The surface that this binder covers has two parts: a helix with exposed aromatic side chains near the start of the target chain, and a neighbouring strand near its end. The target is a bacterial VRR-NUC domain-containing protein, and the binder is a 68-residue minibinder.

Target sequence: MTQEAFFHDWLVSHLQVRLARDYKEIKANIGEDRKHEFNKHYPDLILANQGMVLAIMEVETEESTTAEQAGRWKELAGLGAKLILMVPNHTRPKVMDLVLQAGLAGKVGVGSYEITIKM

Starting binder: QLTFYFELPFNGKTMFFRLSDKITEKEAKEIARSLIDFAKKKGIDVSKAKYSLKYDDGTIVEVNAADQ

Modelled complex:
């Protein structure tokens, strides 16, 4: 398991717990076990209340903040629930550019976290 | 309020990360425990894991995870 995969998977797991204050029903797709489908996709987090999906969340890393991944954001944003991207803080300018280029300005939420790899 | 930092030797490198939001001391301890528990579940050696708390006045406290 890579360091990036560790932080991604931990952060998904941590957000599932932290967001329980706002969402009664949270399902997480951690690692390669894709257990929870939403409209033929497997978002990192499915945030629901009373059986209604209110939002889906994707946790991105420095390596996954790419134009290719923005194509996936476009697909996810079209599924009928709000898409929230959780991205490394230093990538926010790049992510905002990718969001704009994908036509998603004003349509997705963007949150951030900080990761520093010490050599 | 404080800023949380976490440090874990892993795959011959040391990982170091922080959360972007300031948190309480209670939240920091909960995050540290969840990181250590997650690392243990993945079979990662946590004996040298550390976390640091940086307070608004600039004070920094470093804690070895094994001492928790």
């Amino acid at each position: 398991m890579t360091q990036e995969a560790f932080f991604h998977d931990w952060l998904v797991s941590h957000l599932q717990v932290r967001l329980a204050r706002d969402y009664k029903e949270i399902k997480a797709n951690i690692g390669e076990d894709r257990k929870h489908e939403f409209n033929k996709h497997y978002p990192d987090l499915i945030l629901a209340n009373q059986g209604m999906v209110l939002a889906i969340m994707e946790v991105e890393t420095e390596e996954s903040t790419t134009a290719e991944q923005a194509g996936r954001w476009k697909e996810l944003a079209g599924l009928g629930a709000k898409l929230i991207l959780m991205v490394p803080n230093h990538t926010r300018p790049k992510v905002m550019d990718l969001v704009l280029q994908a036509g998603l300005a004003g349509k997705v939420g963007v949150g951030s976290y900080e990761i520093t790899i010490k050599m | 309020q404080l800023t949380f930092y976490f440090e874990l030797p892993f795959n011959g490198k040391t990982m170091f990360f922080r959360l972007s939001d300031k948190i309480t001391e209670k939240e920091a301890k909960e995050i540290a425990r969840s990181l250590i528990d997650f690392a243990k579940k993945k079979g990662i050696d946590v004996s040298k894991a550390k976390y640091s708390l940086k307070y608004d006045d600039g004070t920094i406290v470093e804690v070895n995870a094994a001492d928790q």

All structures and outcomes here are computed estimates of the interface, and none has been checked by experiment.

At the start, binder Met15 and Phe17, on the second strand, join Ile31, Leu35, Phe38 and Ala39, on the helix, in covering target Phe6, Phe7 and Trp10. Every replacement is in the binder. Each mutant is made from and compared with the reference, the best design so far, which is initially the starting binder.

What happens with Met15Arg and Leu35Asn? The pair is predicted to destabilize the complex greatly, and no reliable binding arrangement emerges. In the reference, Met15 lies against target Gln3, Phe6 and Phe7, and Leu35 against target Trp10. A charge and a polar amide probably make poor partners for these rings.

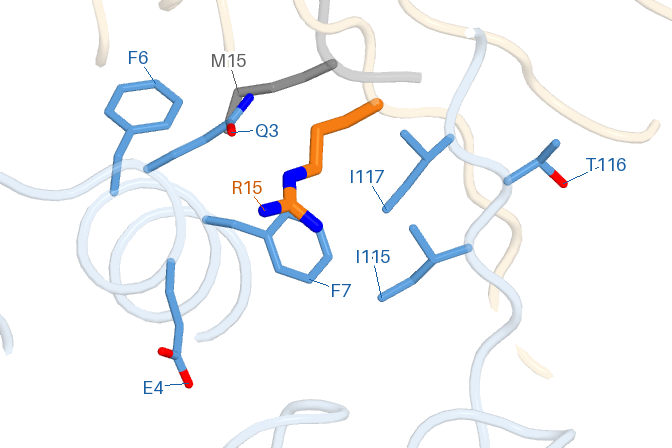
Met15Arg near target Gln3, Phe6 and Phe7, with the old side chain in gray, the new one in orange and target residues in blue. In every panel, a dashed line is a polar contact in that particular model; the text follows the consensus of the predictions, so the two can differ.

How do Glu7Arg and Leu8Phe, on the first strand, fare? Predicted stability is about the same, so the reference stays. Binder position 7 makes no lasting contact with either side chain. Phe8 rests on target Phe6, which leucine only grazes, and binder Phe16 and Arg18 gain backbone hydrogen bonds to the target strand. The contacts do not explain why this brings no benefit.

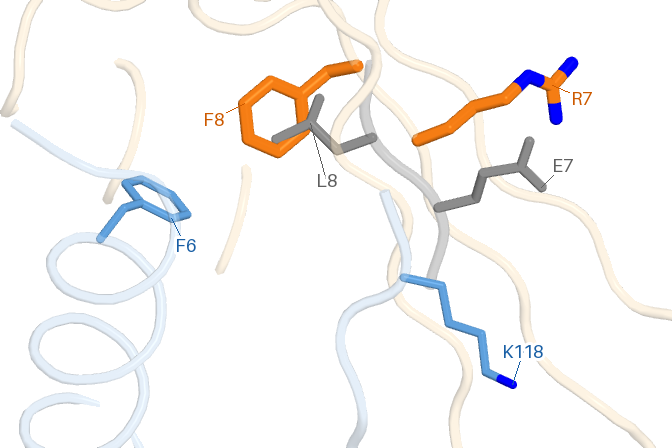
Leu8Phe and Glu7Arg, shown with target Phe6 and Lys118.

What about Phe10Lys with Ala39Met? This is a large predicted loss, and the binder cannot be placed with confidence. Phe10, on the first strand, originally touches target Met1, while Ala39 sits against target Phe6. Lysine may give up useful nonpolar contact, and methionine may crowd the helix, but their effects cannot be separated.

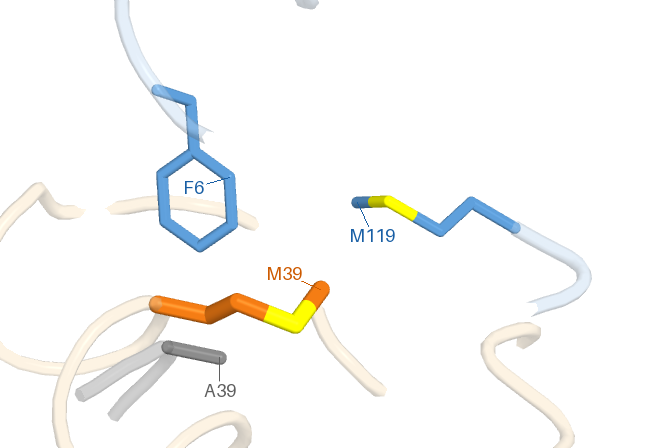
Ala39Met, shown with target Phe6 and Met119.

Do Phe16Tyr on the second strand and Ser20Thr in the following loop change anything? They are expected neither to help nor to hurt, and are not kept. Tyr16 leans on target Lys118, which phenylalanine merely brushes. Thr20 trades serine's contact with target Tyr113 for a hydrogen bond to target Glu114, perhaps an even exchange.

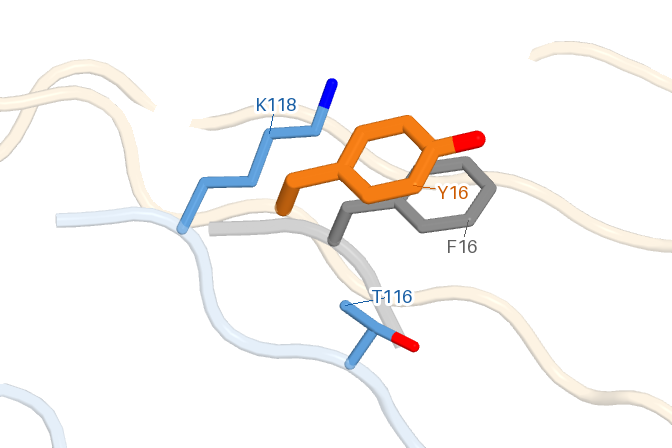
Phe16Tyr beside target Thr116 and Lys118.

What follows from Ser20Trp and Ser34Leu? They are expected to hurt badly, leaving no dependable model of the complex. Ser34, on the binder helix, normally hydrogen-bonds to target Trp10, which a leucine side chain cannot do. Tryptophan may also be too bulky for the loop site beside target Tyr113.

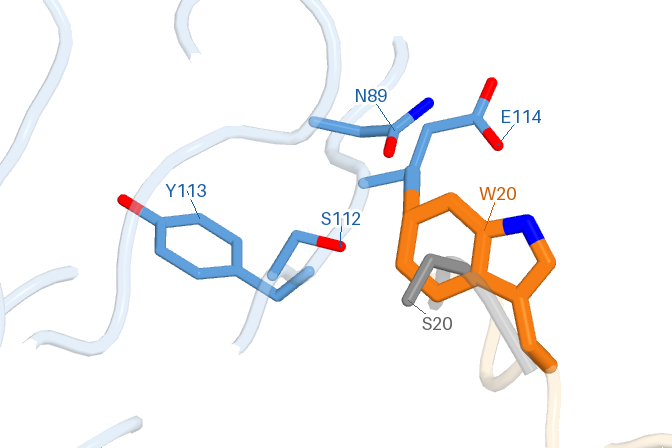
Ser20Trp near target Ser112, Tyr113 and Glu114.

How does the complex respond to Phe17Ala and Leu35Gly? The predicted destabilization is severe, with no settled position for the binder. Phe17 reaches target Phe7, Trp10 and Ile115 in the reference, and Leu35 shares the same tryptophan. Trimming both probably hollows out the interface, and glycine can also weaken a helix.

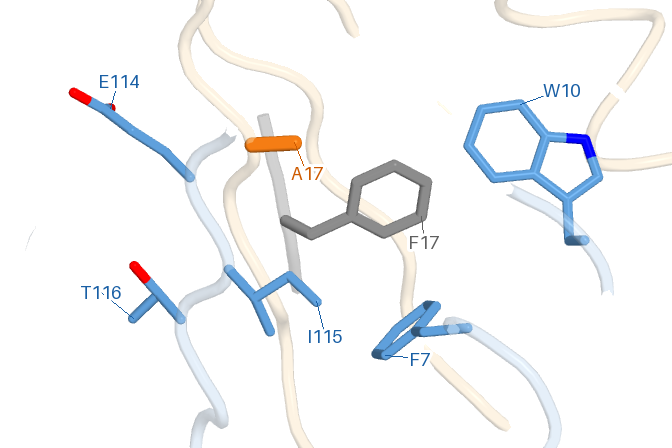
Phe17Ala, with the mutant laid onto the earlier design's pose, near target Phe7, Trp10 and Ile115.

Where do Leu35Tyr and Ala39Met lead? To a predicted loss, although the binder still docks. Tyr35 keeps leucine's contact with target Trp10 and adds target Phe6, which Met39 touches as alanine does. Backbone hydrogen bonds to the target strand also appear. The larger side chains may fit less comfortably despite touching more.

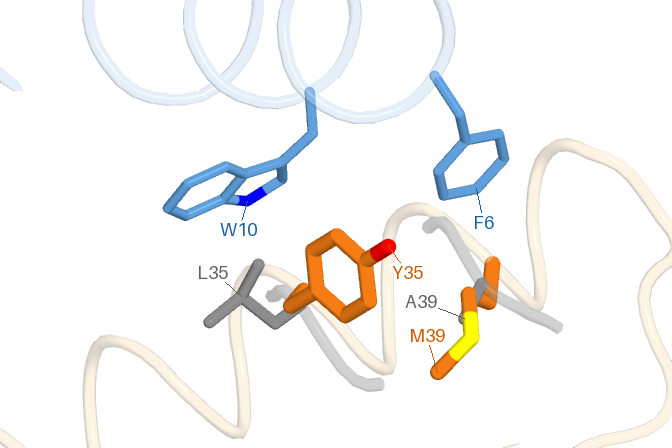
Leu35Tyr and Ala39Met with target Phe6 and Trp10.

And if Leu35Tyr comes with Phe10His? This mutant is also predicted to destabilize the complex. Tyr35 again spans target Phe6 and Trp10, while His10 loses phenylalanine's contact with target Met1. New backbone hydrogen bonds from binder Arg18 and Ser20 do not make up the difference. Tyrosine is common to both mutants, but is never tested alone.

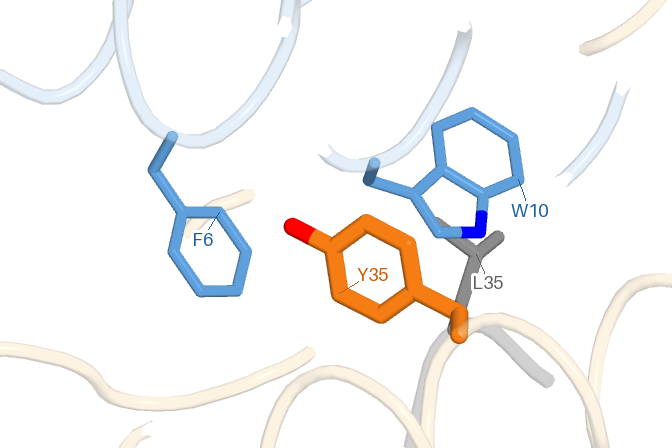
Leu35Tyr beside target Phe6 and Trp10.

What do Met15Ile and Ala39Glu do? They bring a heavy predicted loss, and the binding geometry becomes uncertain. Both original residues touch target Phe6. Glutamate would put a charge against that ring, and branched isoleucine may not follow flexible methionine's path along target Gln3 and Phe7.

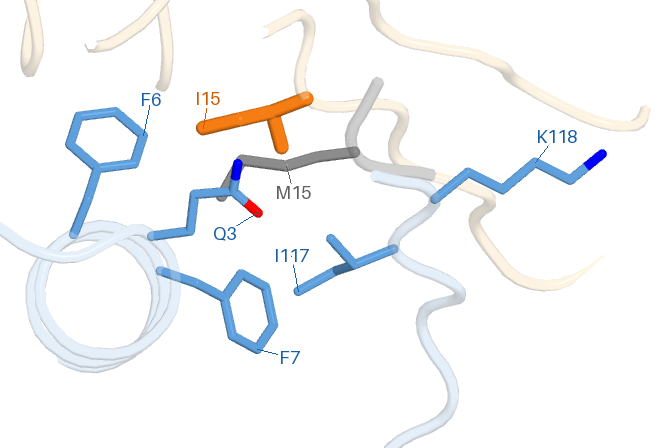
Met15Ile near target Gln3, Phe6 and Phe7.

How does Leu8Gln with Leu35Phe compare? It is expected to hurt. Gln8 gives up a faint contact with target Phe6, while Phe35 touches that ring as well as target Trp10. The resemblance to the tyrosine mutants suggests that an aromatic ring is an awkward shape at binder position 35.

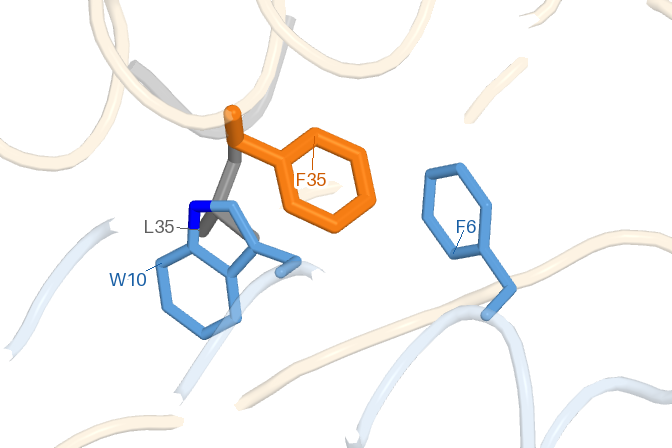
Leu35Phe with target Phe6 and Trp10.

What comes of Leu19Thr on the second strand and Lys41Ser on the helix? They are predicted to stabilize the complex, and both enter the new reference. Thr19, like leucine, only skims the target, and position 41 has no steady contact before or after. Elsewhere, binder Phe16, Arg18 and Ser20 gain backbone hydrogen bonds with target Lys118, Thr116 and Glu114, respectively. Threonine favors strand conformations and might encourage this pairing, though neither replacement can be credited alone.

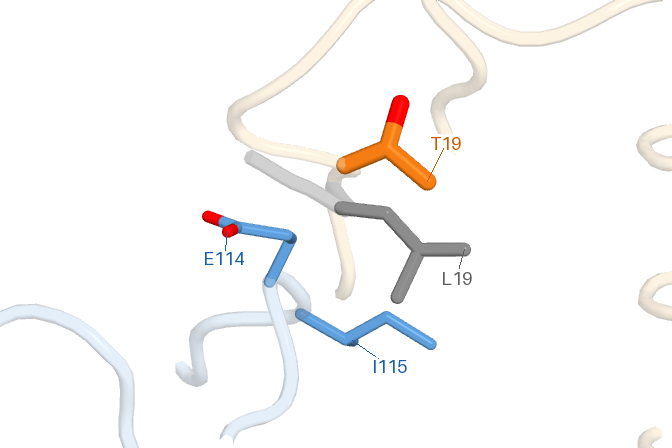
Leu19Thr, with the old binder laid onto the new pose, beside target Glu114 and Ile115.

How does this reference take Ile31Met and Phe38Pro? The predicted loss is large, and no convincing complex forms. Ile31 normally touches target Trp10, and Phe38 spreads across target Phe6, Asp9, Trp10, Ser13 and Ile30. Proline cannot supply that broad surface and is likely to distort the binder helix.

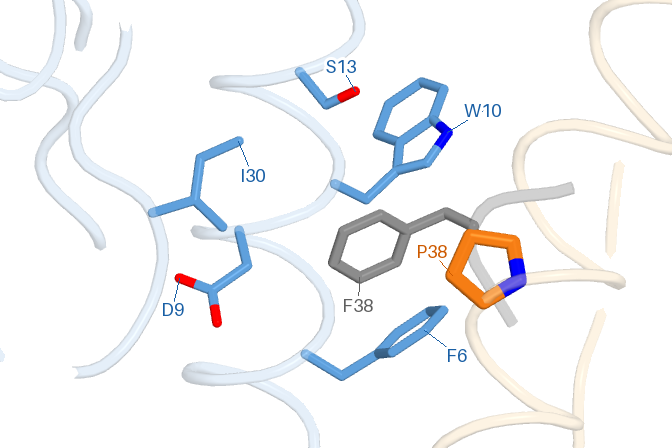
Phe38Pro among target Phe6, Asp9, Trp10, Ser13 and Ile30.

What if Leu8Phe is paired with Phe38Asp? The mutant is expected to hurt greatly and has no trustworthy docked position. Aspartate would replace a ring lying on target Phe6 and Trp10 with a negative charge near target Asp9. Since Leu8Phe is tolerated in an earlier pair, position 38 is the likelier source of trouble.

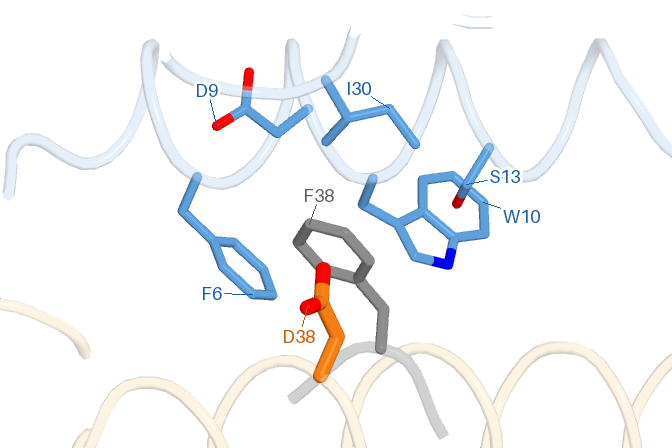
Phe38Asp near target Phe6, Asp9 and Trp10.

Do Asp21Ser in the loop and Leu35Met shift the balance? Predicted stability hardly moves, and neither is carried forward. Ser21 still touches target Glu114 but removes aspartate's like charge. Met35 preserves the contact with target Trp10, suggesting that a flexible nonpolar chain can stand in for leucine.

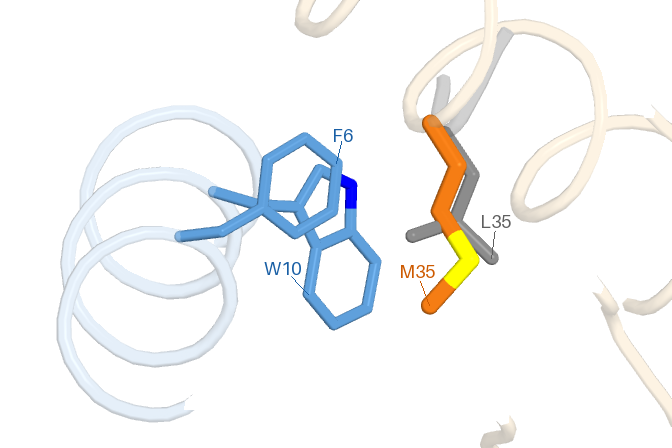
Leu35Met beside target Phe6 and Trp10.

What is the effect of Ser20Pro and Leu35Glu? They are predicted to destabilize the complex sharply, leaving its arrangement unresolved. In the reference, Ser20 hydrogen-bonds to target Glu114 through both backbone and side chain, whereas proline has neither an amide hydrogen nor a hydroxyl. Glutamate would probably bury a charge against target Trp10.

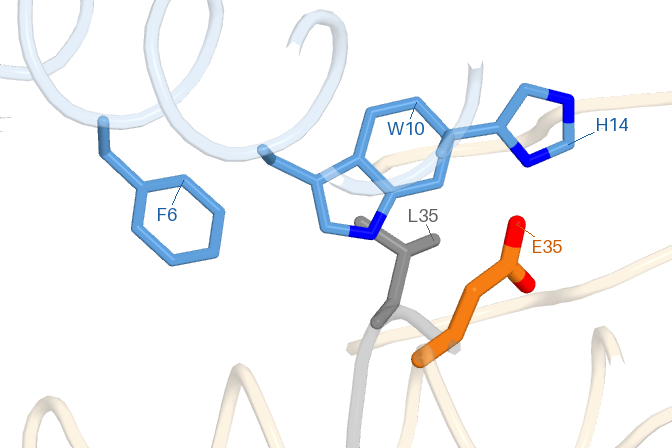
Leu35Glu near target Phe6, Trp10 and His14.

How about Met15Gln with Ile31His? A large predicted loss results, again without a credible placement. Met15 covers target Gln3 and Phe6 in the reference, and Ile31 meets target Trp10. Glutamine is close to methionine in size, so added polarity is a plausible problem, as is histidine's different shape.

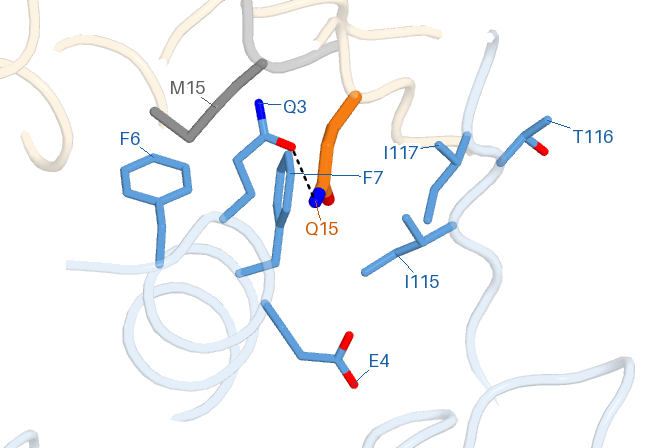
Met15Gln beside target Gln3, Phe6 and Phe7.

What do Leu8Glu and Phe38Tyr produce? The pair is expected to hurt severely, and the binder shifts on the target. Tyr38 keeps target Phe6, Asp9 and Trp10 but loses target Ser13 and Ile30, while Glu8 makes no lasting contact. Binder Phe16 also loses its backbone hydrogen bond to target Lys118. The extra hydroxyl may not fit, or the new charge may disturb the nonpolar face.

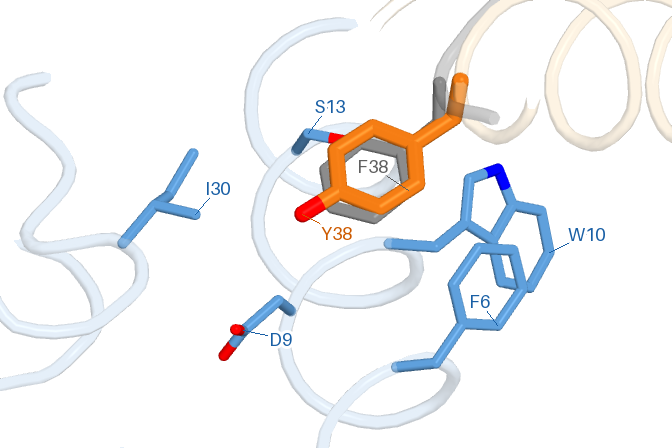
Phe38Tyr with target Phe6, Asp9, Trp10, Ser13 and Ile30.

Where do Asp21Arg and Leu35Ile leave the design? They give a large predicted gain, and both pass into the reference. Arg21 touches target Glu114 without aspartate's like charge, though no salt bridge is seen. Ile35 stays on target Trp10, and binder Phe10 gains contacts with target Thr2, Gln3 and Phe6. Charge relief alone may not be enough, since the Asp21Ser mutant also offers it. A positive charge, isoleucine's shape or both could be responsible.

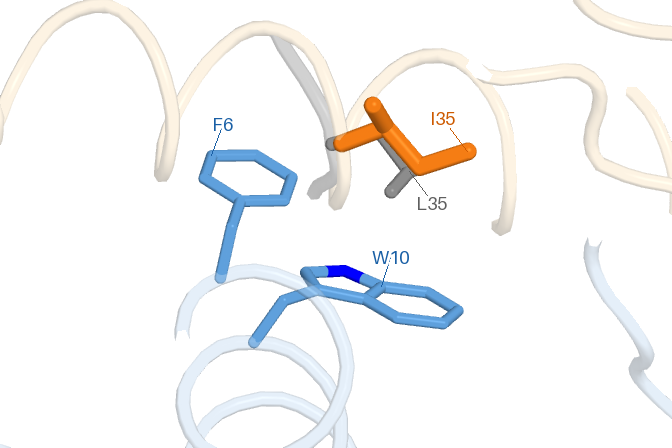
Leu35Ile beside target Phe6 and Trp10.

What happens with Ile31Met and Ser34Ile? They are predicted to destabilize the complex greatly, and the binder finds no reliable seat. In the reference, Ile31 touches target Trp10 and Ile115, while Ser34 hydrogen-bonds to target Trp10 and His14. Isoleucine removes that hydroxyl and adds bulk, a plausible cost, although methionine may contribute too.

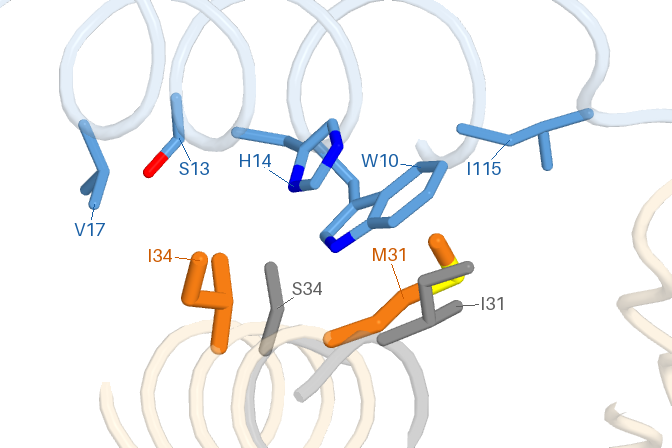
Ser34Ile and Ile31Met near target Trp10, His14 and Ile115.

The best design overall carries Leu19Thr, Asp21Arg, Leu35Ile and Lys41Ser. It shows a large predicted gain over the start and has a confidently modelled interface.

Final binder: QLTFYFELPFNGKTMFFRTSRKITEKEAKEIARSIIDFAKSKGIDVSKAKYSLKYDDGTIVEVNAADQ

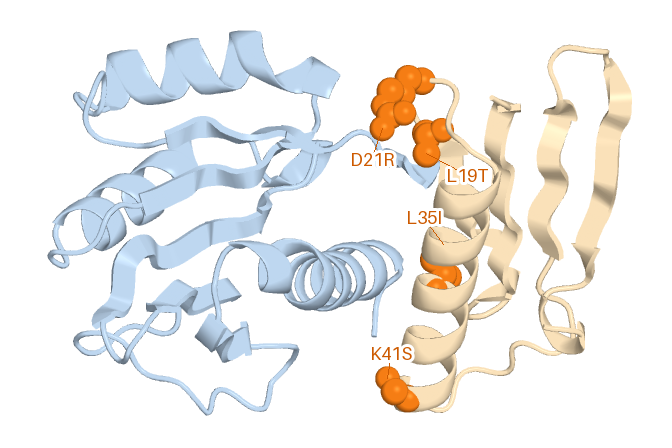
The whole final complex, with the target in pale blue, the binder in pale orange and side chains that differ from the start as orange spheres.

Because the replacements come in pairs, lessons about single positions remain inferences. The predictions favor a close-fitting nonpolar cover for target Phe6, Phe7 and Trp10: phenylalanine at binder positions 10, 17 and 38, methionine at 15, isoleucine at 31 and a small alanine at 39. Position 35 appears to suit a medium aliphatic side chain, with isoleucine in the best design. Beside it, a small polar Ser34 supplies hydrogen bonds to target Trp10 and His14.

Along the target strand, the predictions favor backbone pairing through binder positions 16, 18 and 20, accompanied by threonine at 19, a small hydroxyl side chain at 20 and arginine at 21 near target Glu114. They disfavor charged or polar groups within the nonpolar cover, aromatic rings at 35, bulky nonpolar residues at 34, and proline or glycine in place of interface residues.